The starting design was a nanobody (VHH) of 122 residues, set against the DUF2203 domain-containing protein from a Chloroflexota bacterium. The structures and binding outcomes described here all came from a structure prediction model; none was measured in the laboratory.

Target sequence: MPRRFSREEADALLPEIAPHLTQLRDLKHQNDETRSAVDDLQSTLKGNGHGLDVDMARLSRALQSTGAAINGLIERVTSLGVEVKDLELGLVDFRGERDGREIYLCWKLGEERVAFWHELNAGYASRQPLD
Starting nanobody: EVQLQASGGGLVQAGGSLRLSCAASGSISSLYIMAWYRQSPGKERELVAKSFRKSANYADSVKGRFTISNDAAKNTVDLQMNSLKPEDTAVYYCNARNLLVPASRGGRGNVWGQGTQVTVSS

Backbone model:
Amino acid sequence: MPRRFSREEADALLPEIAPHLTQLRDLKHQNDETRSAVDDLQSTLKGNGHGLDVDMARLSRALQSTGAAINGLIERVTSLGVEVKDLELGLVDFRGERDGREIYLCWKLGEERVAFWHELNAGYASRQPLD
Amino acid sequence: EVQLQASGGGLVQAGGSLRLSCAASGSISSLYIMAWYRQSPGKERELVAKSFRKSANYADSVKGRFTISNDAAKNTVDLQMNSLKPEDTAVYYCNARNLLVPASRGGRGNVWGQGTQVTVSS
Repeated sequence: MPRRFSREEADALLPEIAPHLTQLRDLKHQNDETRSAVDDLQSTLKGNGHGLDVDMARLSRALQSTGAAINGLIERVTSLGVEVKDLELGLVDFRGERDGREIYLCWKLGEERVAFWHELNAGYASRQPLD
Repeated sequence: EVQLQASGGGLVQAGGSLRLSCAASGSISSLYIMAWYRQSPGKERELVAKSFRKSANYADSVKGRFTISNDAAKNTVDLQMNSLKPEDTAVYYCNARNLLVPASRGGRGNVWGQGTQVTVSS
């Protein structure tokens, strides 16, 4: 059974997970930039494939390194029983309970506390205030 | 780019079992949320089960009867369906969502397989 959180238990994790989510968002941005650089270089190489293999290898290693860092941070957050939903928003869900059924408590970077919820089969766009 | 292919559908008697399999053409990394959806005629596509890393979620209507699992050796995401009921009759679709693509991108991070028909006779 996945861990269930009260609102207070979820709030208590925010100081630990917020720095990880911030770093995840930064790494996601870095990954996007590196992929764009790969795409640009590939467009250049389609007419001339010589002399740029070292640059492609360097960019490929950067993607691998960034991907590994992203995976490690996601594992840290998920090992606490927290579900990562969107890296750009820094969005997470916590399994909770409301009126005798399982729901998600929903939080993203920039929000002061856990203040929203939604159904397990729904998402951020349909979340409702807890109060 | 990942491509998905669902299989394992068919006709089964109520109370029977089926195992659906979703084969991926590319490597499914731990950055993908994998899911099974279903759609009955005249209804909207609904979530049946989803899996991310060690976590799984189920629709209330299938809890205790269906199990989603990953098979890394086969590169598949399977849905074991037990105690099937006529109301489980639907086209079943597998889905992969890449966390590196923001949810606000209008589904660009979503990959869908072709559906597989499940028909449960009474």

Residues were numbered sequentially along each chain, not by an antibody scheme. In the model, the nanobody sat across two helices, a pair of strands and nearby loops of the target. From CDR1, Ser30 hydrogen-bonded to target Asn71 and Leu31 lay against target Ile70 and Asn71. In CDR2, Phe52 rested on target Ile74, while Arg53 reached target Asn71, Ile74 and Glu75, pairing its charge with the glutamate. Ser55 and Asn57 hydrogen-bonded to the strands, at target Glu83 and at target Arg95 and Tyr104 respectively. Lys50 stood near target Lys85, a like charge. In CDR3, Arg97 formed a salt bridge with target Asp86, Leu99 touched target Lys85 and Leu87, Leu100 met target Ile70, and Pro102 lay against target Lys28 and Glu88. From the framework, Leu47 touched target Asn121.

Trial 1 combined P102S and S104G, both in CDR3. Together, these mutations were predicted to favor binding to the target. Pro102 had rested on target Lys28 and Glu88, whereas Ser102 kept only a slight contact with Lys28. Position 104 had no steady contact before or after. The contacts do not explain the gain, and the two mutations were not separated. Both were carried forward.

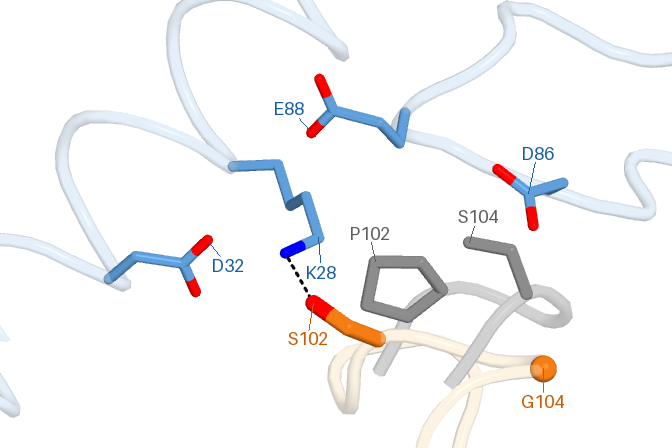
P102S and S104G, with the old side chains gray, the new ones orange, and target Lys28, Asp32, Asp86 and Glu88 blue. Each close-up shows one of several predicted models, with close polar atoms joined by dashes; the description keeps to bonds found in a majority of the models.

Trial 2 paired N57V in CDR2 with R105P in CDR3. Predicted binding call: improved relative to the running best. Asn57 had hydrogen-bonded to target Arg95 and Tyr104; Val57 gave up both bonds but still lay against Arg95. Neither Arg105 nor Pro105 had a steady contact. The lost hydrogen bonds would not suggest a gain, so the cause stayed open. Both mutations joined the running best.

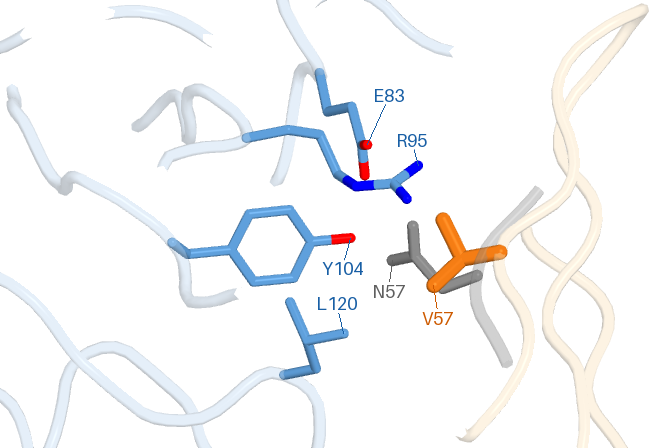
N57V beside target Glu83, Arg95, Tyr104 and Leu120.

Trial 3 brought in K50L, F52G, V57I and L100Y. The predicted binding call for this set was a large loss. Before the change, Lys50 stood near target Lys85, Phe52 lay on target Ile74, Val57 on target Arg95, and Leu100 lightly touched several residues, including target Ile70 and Leu87. The model found no dependable placement for the variant, so there were no new contacts to compare. Removing the Phe52 ring may have cost greasy contact, but four mutations at once hid the cause. The running best stood.

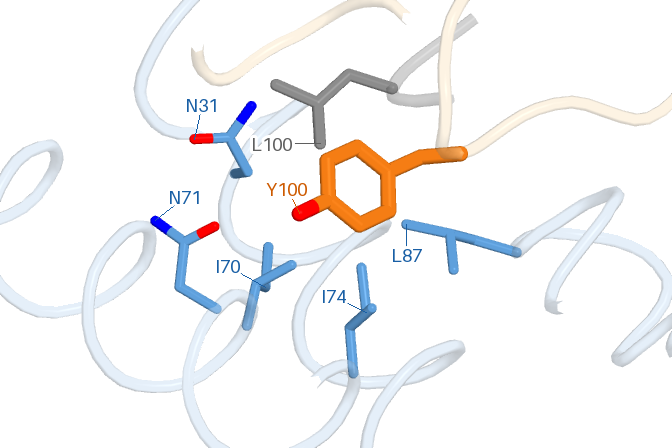
L100Y, with the variant laid onto the earlier design's pose, near target Asn31, Ile70, Asn71, Ile74 and Leu87.

Trial 4 tested L100E alone. With it in place, the target was predicted to be engaged far worse than by the running best. Leu100 had made light contacts with target Lys28, Asn31, Asp32, Ile70 and Leu87. Glu100 instead formed a salt bridge with target Arg58, and the whole nanobody sat differently. A likely reason is that a negative charge suited the greasy surroundings of Ile70 and Leu87 poorly. Leu100 was kept.

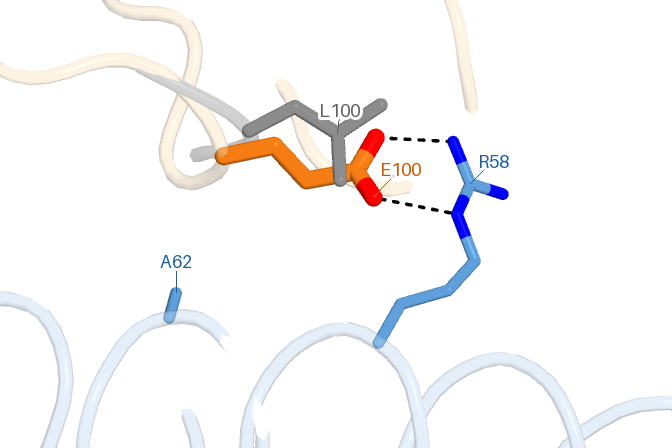
L100E near target Arg58 and Ala62, with the old binder laid onto the new pose.

Trial 5 was another single mutation, L31F in CDR1. The variant was predicted to be a better binder than the running best. Leu31 had touched only target Ile70; Phe31 spread over target Gly67, Ile70, Asn71 and Ile74, and Leu100 also settled more firmly on Ile70. The larger aromatic side chain probably covered more of this helix. L31F was carried forward.

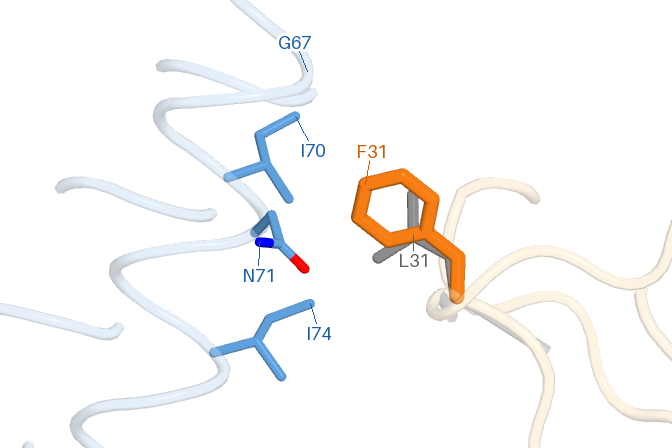
L31F against target Gly67, Ile70, Asn71 and Ile74.

Trial 6 changed CDR2 twice, with R53G and V57N. On the binder, these put predicted binding far down vs. the running best. Arg53 had hydrogen-bonded to target Asn71, rested on target Ile74 and paired with target Glu75; Gly53 held nothing steadily. Asn57 gained hydrogen bonds to target Glu83 and Arg95, but Phe31 lost its contact with Ile74. Losing the arginine's charge and reach probably mattered, though V57N was not tested apart. Neither mutation was kept.

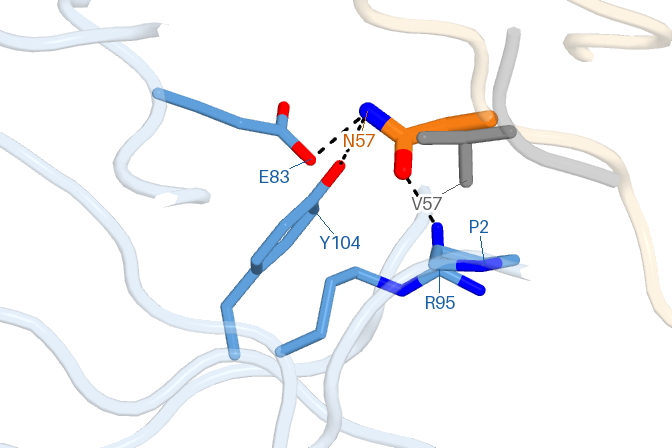
V57N near target Pro2, Glu83, Arg95 and Tyr104.

Trial 7 put R53D together with Y58L. Within the binding region, the pair was predicted to disfavor binding strongly. Asp53 lay close to target Glu75, so a salt bridge gave way to two like charges, and the arginine's contacts with target Asn71 and Ile74 went too. Leu58 hydrogen-bonded through its backbone to target Arg95, where Tyr58 had made only light contacts. Charge repulsion at position 53 is a plausible reason, with the share of Y58L unknown. The running best was unchanged.

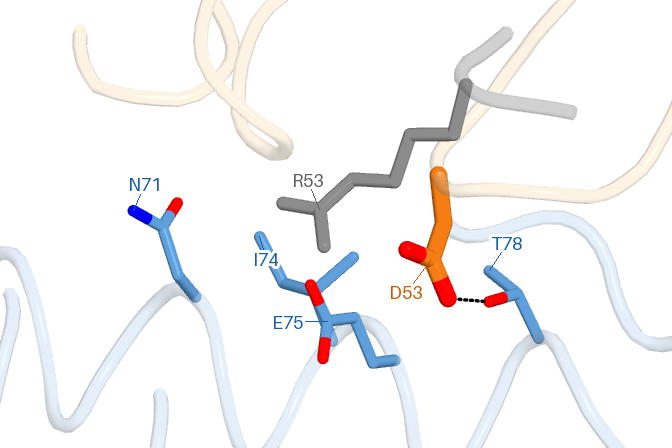
R53D near target Asn71, Ile74, Glu75 and Thr78.

Trial 8 returned four positions to their starting residues: F31L, V57N, S102P and G104S. Predicted binding call: far weaker than the running best. The variant was the starting design plus Pro105, and the model could not place it reliably. Given up were Phe31's broad helix contact, Val57's light touches on the strands and Ser102's hydrogen bond to target Lys28. The result suggests that Pro105 alone did not carry the earlier gains, but it does not divide credit among the four. None of the reversions was kept.

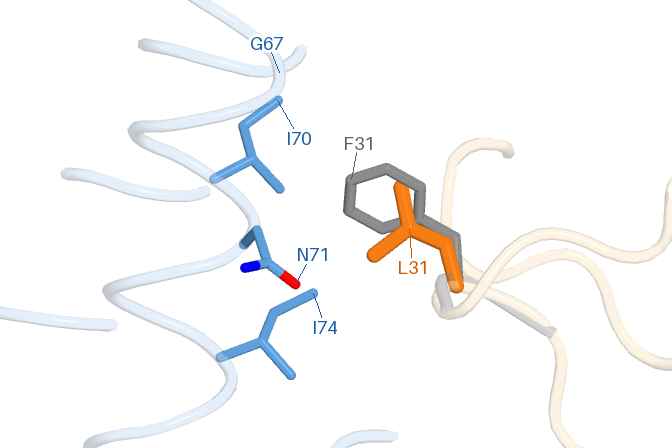
F31L, with the variant laid onto the earlier design's pose, near target Gly67, Ile70, Asn71 and Ile74.

Trial 9 tested A56T in CDR2. The predicted binding call against the target was no clear change. Ala56 had no steady contact in the running best; Thr56 hydrogen-bonded to target Arg95 through its backbone. Meanwhile, Ala103 lost its own backbone hydrogen bond to target Asp86. One contact may have offset the other. The mutation was not carried forward.

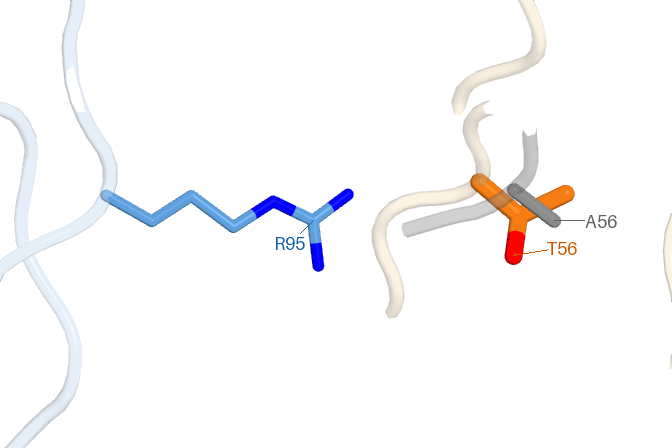
A56T beside target Arg95.

Trial 10 joined F52Y and R53K. With both in place, the target was predicted to be engaged far worse than by the running best. Phe52 had lain on target Ile74 and Thr78, beside Arg53 with its links to Asn71 and Glu75. In the new, different pose, Tyr52 hydrogen-bonded to target Asp53 and Asp55, and Lys53 paired with Asp53. The added polar hydroxyl and the shorter basic side chain may have favored that other site, though their effects were not separated. Phe52 and Arg53 stayed.

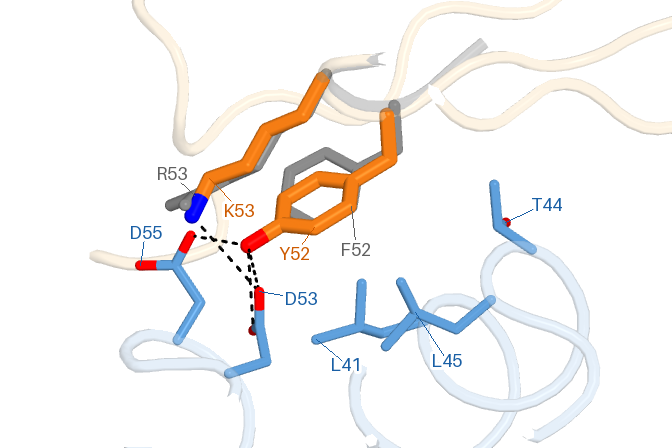
F52Y and R53K near target Leu41, Thr44, Leu45, Asp53 and Asp55, with the old binder laid onto the new pose.

Trial 11 combined L99K and S102Q in CDR3. Regarding the target, this variant was predicted to be a far worse binder than the running best. Leu99 had rested on target Val84 and Lys85, and Ser102 had hydrogen-bonded to target Lys28. No trustworthy pose emerged for the replacements. A lysine at 99 would bring a like charge towards Lys85, a possible reason, but S102Q could also have contributed. Both were dropped.

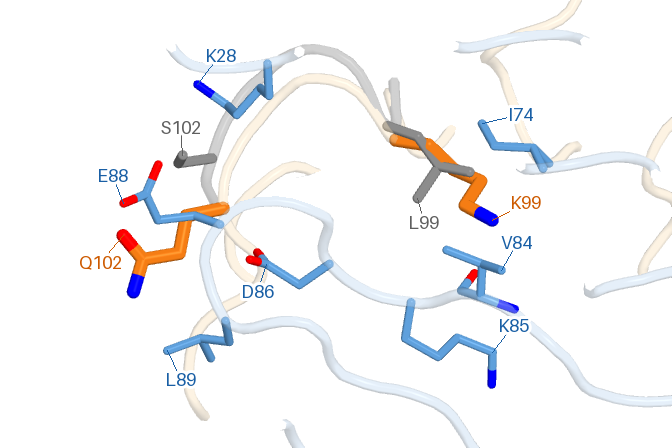
L99K and S102Q, with the variant laid onto the earlier design's pose, near target Lys28, Ile74, Val84, Lys85, Asp86, Glu88 and Leu89.

Trial 12 introduced F31V, R53L, V57I and L100Y. On the binder, the set put predicted binding far down vs. the running best. It replaced Phe31 on the helix, Arg53 with its bonds to target Asn71 and Glu75, Val57 near the strands and Leu100 on target Ile70. The modelled placement was too uncertain to read new contacts. Losing aromatic bulk at 31 and charge at 53 probably hurt, but the individual effects remained mixed. The running best was retained.

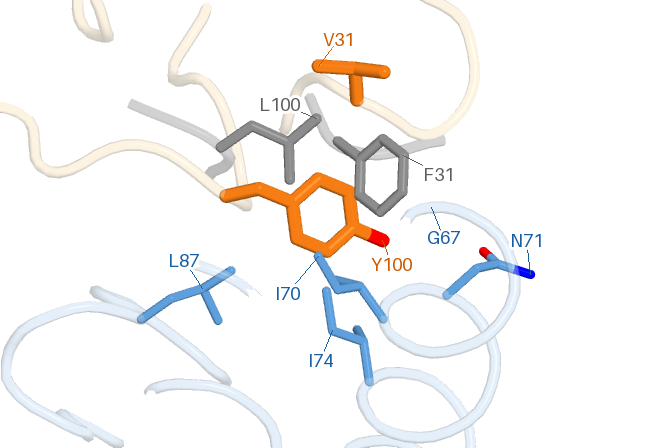
F31V and L100Y, with the variant laid onto the earlier design's pose, near target Gly67, Ile70, Asn71, Ile74 and Leu87.

Trial 13 isolated S102V. This mutation within the binding region was predicted to disfavor binding strongly. Ser102 had hydrogen-bonded to target Lys28, while Val102 only brushed against it. Ala103's backbone bond to target Asp86 also disappeared, although Leu99 gained contact with target Leu87. Valine's side chain cannot hydrogen-bond, which probably suited this charged neighborhood less well. Ser102 was kept.

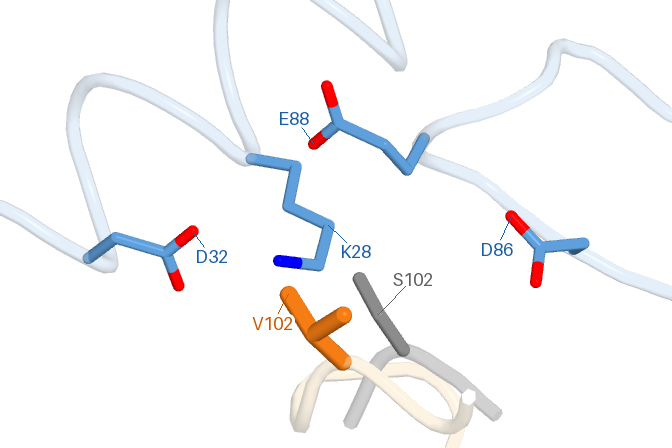
S102V near target Lys28, Asp32, Asp86 and Glu88.

Trial 14 tested F52L alone. Predicted binding call: far weaker than the running best. Phe52 had lain on target Ile74 and Thr78; Leu52 lay against target Glu83 instead. Phe31 lost its contact with Ile74, and Arg53 lost its bond to the backbone of target Asn71. The smaller, non-aromatic side chain probably filled the helix contact less well. Phe52 stayed in the running best.

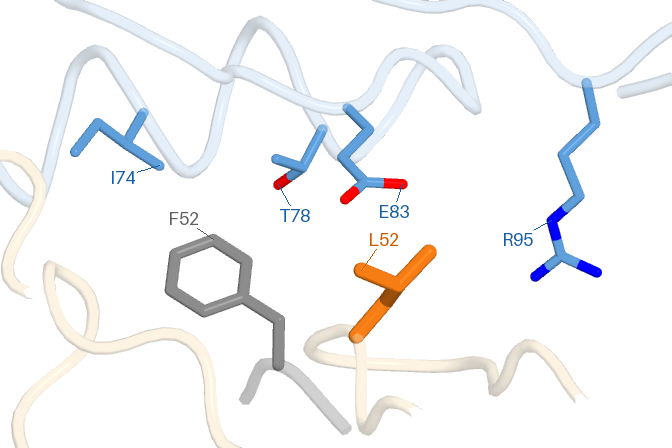
F52L near target Ile74, Thr78, Glu83 and Arg95.

Trial 15 enlarged two side chains with V57Y and L99W. The predicted binding call for the pair was a large loss. Val57 had lightly touched target Glu83, Arg95 and Tyr104, and Leu99 had rested on target Val84 and Lys85. The variant had no reliable modelled pose. The added bulk may have been hard to fit, but neither mutation was tested alone. Neither was adopted.

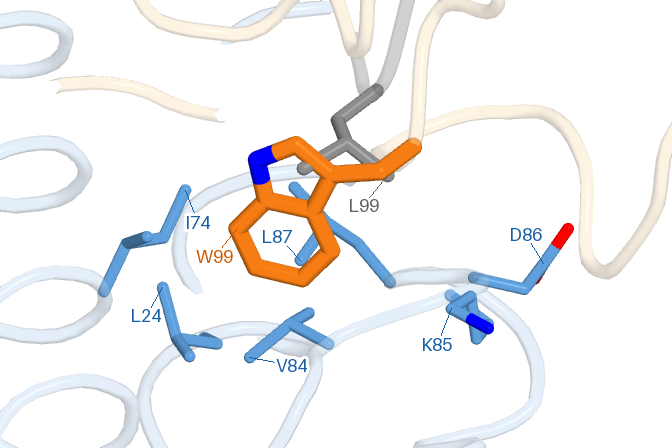
L99W, with the variant laid onto the earlier design's pose, near target Leu24, Ile74, Val84, Lys85, Asp86 and Leu87.

Trial 16 changed K50W and R97Q. With these in place, the target was predicted to be engaged far worse than by the running best. Trp50 gained contact with target Glu83 and Lys85, replacing a lysine that had stood near Lys85. Gln97 kept the hydrogen bond to the backbone of Lys85 but lost the salt bridge with target Asp86. That lost charge pairing is a likely contributor, though K50W was not separated from it. Lys50 and Arg97 remained.

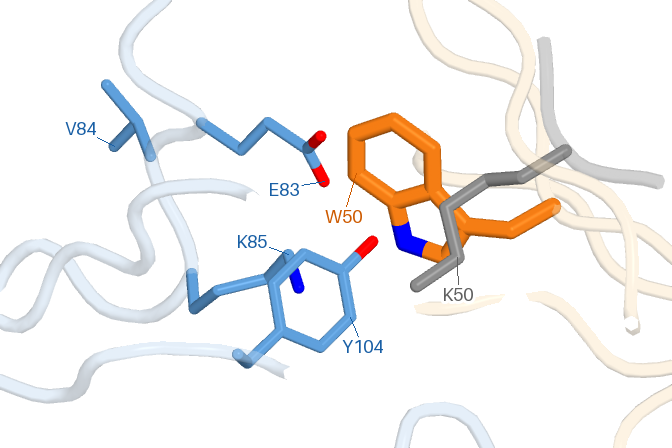
K50W near target Glu83, Val84, Lys85 and Tyr104.

Trial 17 combined S30H, A56T, N98D and A103G. The variant was predicted to be a better binder than the running best. His30 only grazed target Asn71, where Ser30 had hydrogen-bonded, and Gly103 lost Ala103's backbone bond to target Asp86. Thr56 gained a backbone bond to target Arg95, while position 98 had no steady contact either way. The pose shifted, with Ser55 bonding to target Glu83 and Arg95 and Val57 resting on target Tyr104. These strand contacts may have helped, but the gain cannot be assigned to one mutation. All four were carried forward.

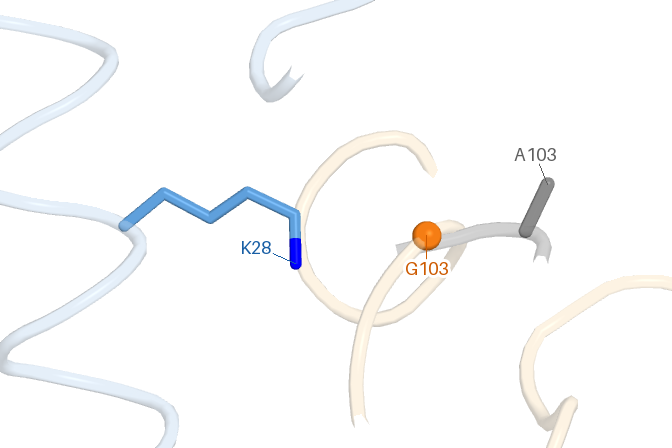
A103G near target Lys28, with the old binder laid onto the new pose.

The overall best was therefore the trial 17 design, predicted to bind far better than the starting design, with a confidently modelled interface.

Final nanobody: EVQLQASGGGLVQAGGSLRLSCAASGSISHFYIMAWYRQSPGKERELVAKSFRKSTVYADSVKGRFTISNDAAKNTVDLQMNSLKPEDTAVYYCNARDLLVSGGPGGRGNVWGQGTQVTVSS

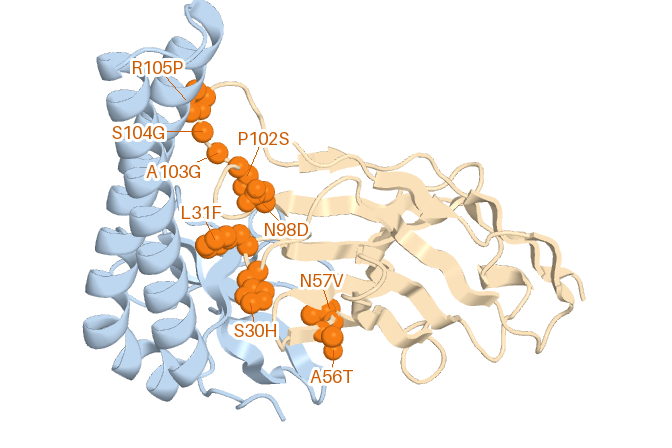
The whole final complex, with the target pale blue, the binder pale orange, and the side chains that differ from the start shown as orange spheres.

For this target, the predictions favored a broad aromatic surface over the helix around target Ile70 and Ile74. Phe at binder position 31 had the clearest support, since L31F helped alone. Phe52 also looked important, as Leu there was far worse on its own. Position 100 favored greasy Leu over acidic Glu; Tyr appeared only in losing combinations, so its own effect is unknown.

Arg53 and Arg97 supplied positive charge and hydrogen bonding near target Asn71 and Asp86. Every variant that replaced either was predicted to do far worse, but always alongside other mutations. An acid at 53 is best avoided near target Glu75. At 102, small, polar Ser was favored over Val; the cases against Pro and Gln are less certain because they came in combinations.

Leu99 and Val57 belonged to the best design, and their tested replacements are better treated as cautions than as settled rules. The same holds for keeping Lys50, despite its nearness to target Lys85. Thr56 was neutral alone and acceptable in the final combination. Overall, the predictions favored keeping the aromatic and greasy helix contacts together with the two arginines, and avoiding acidic groups at 53 and 100.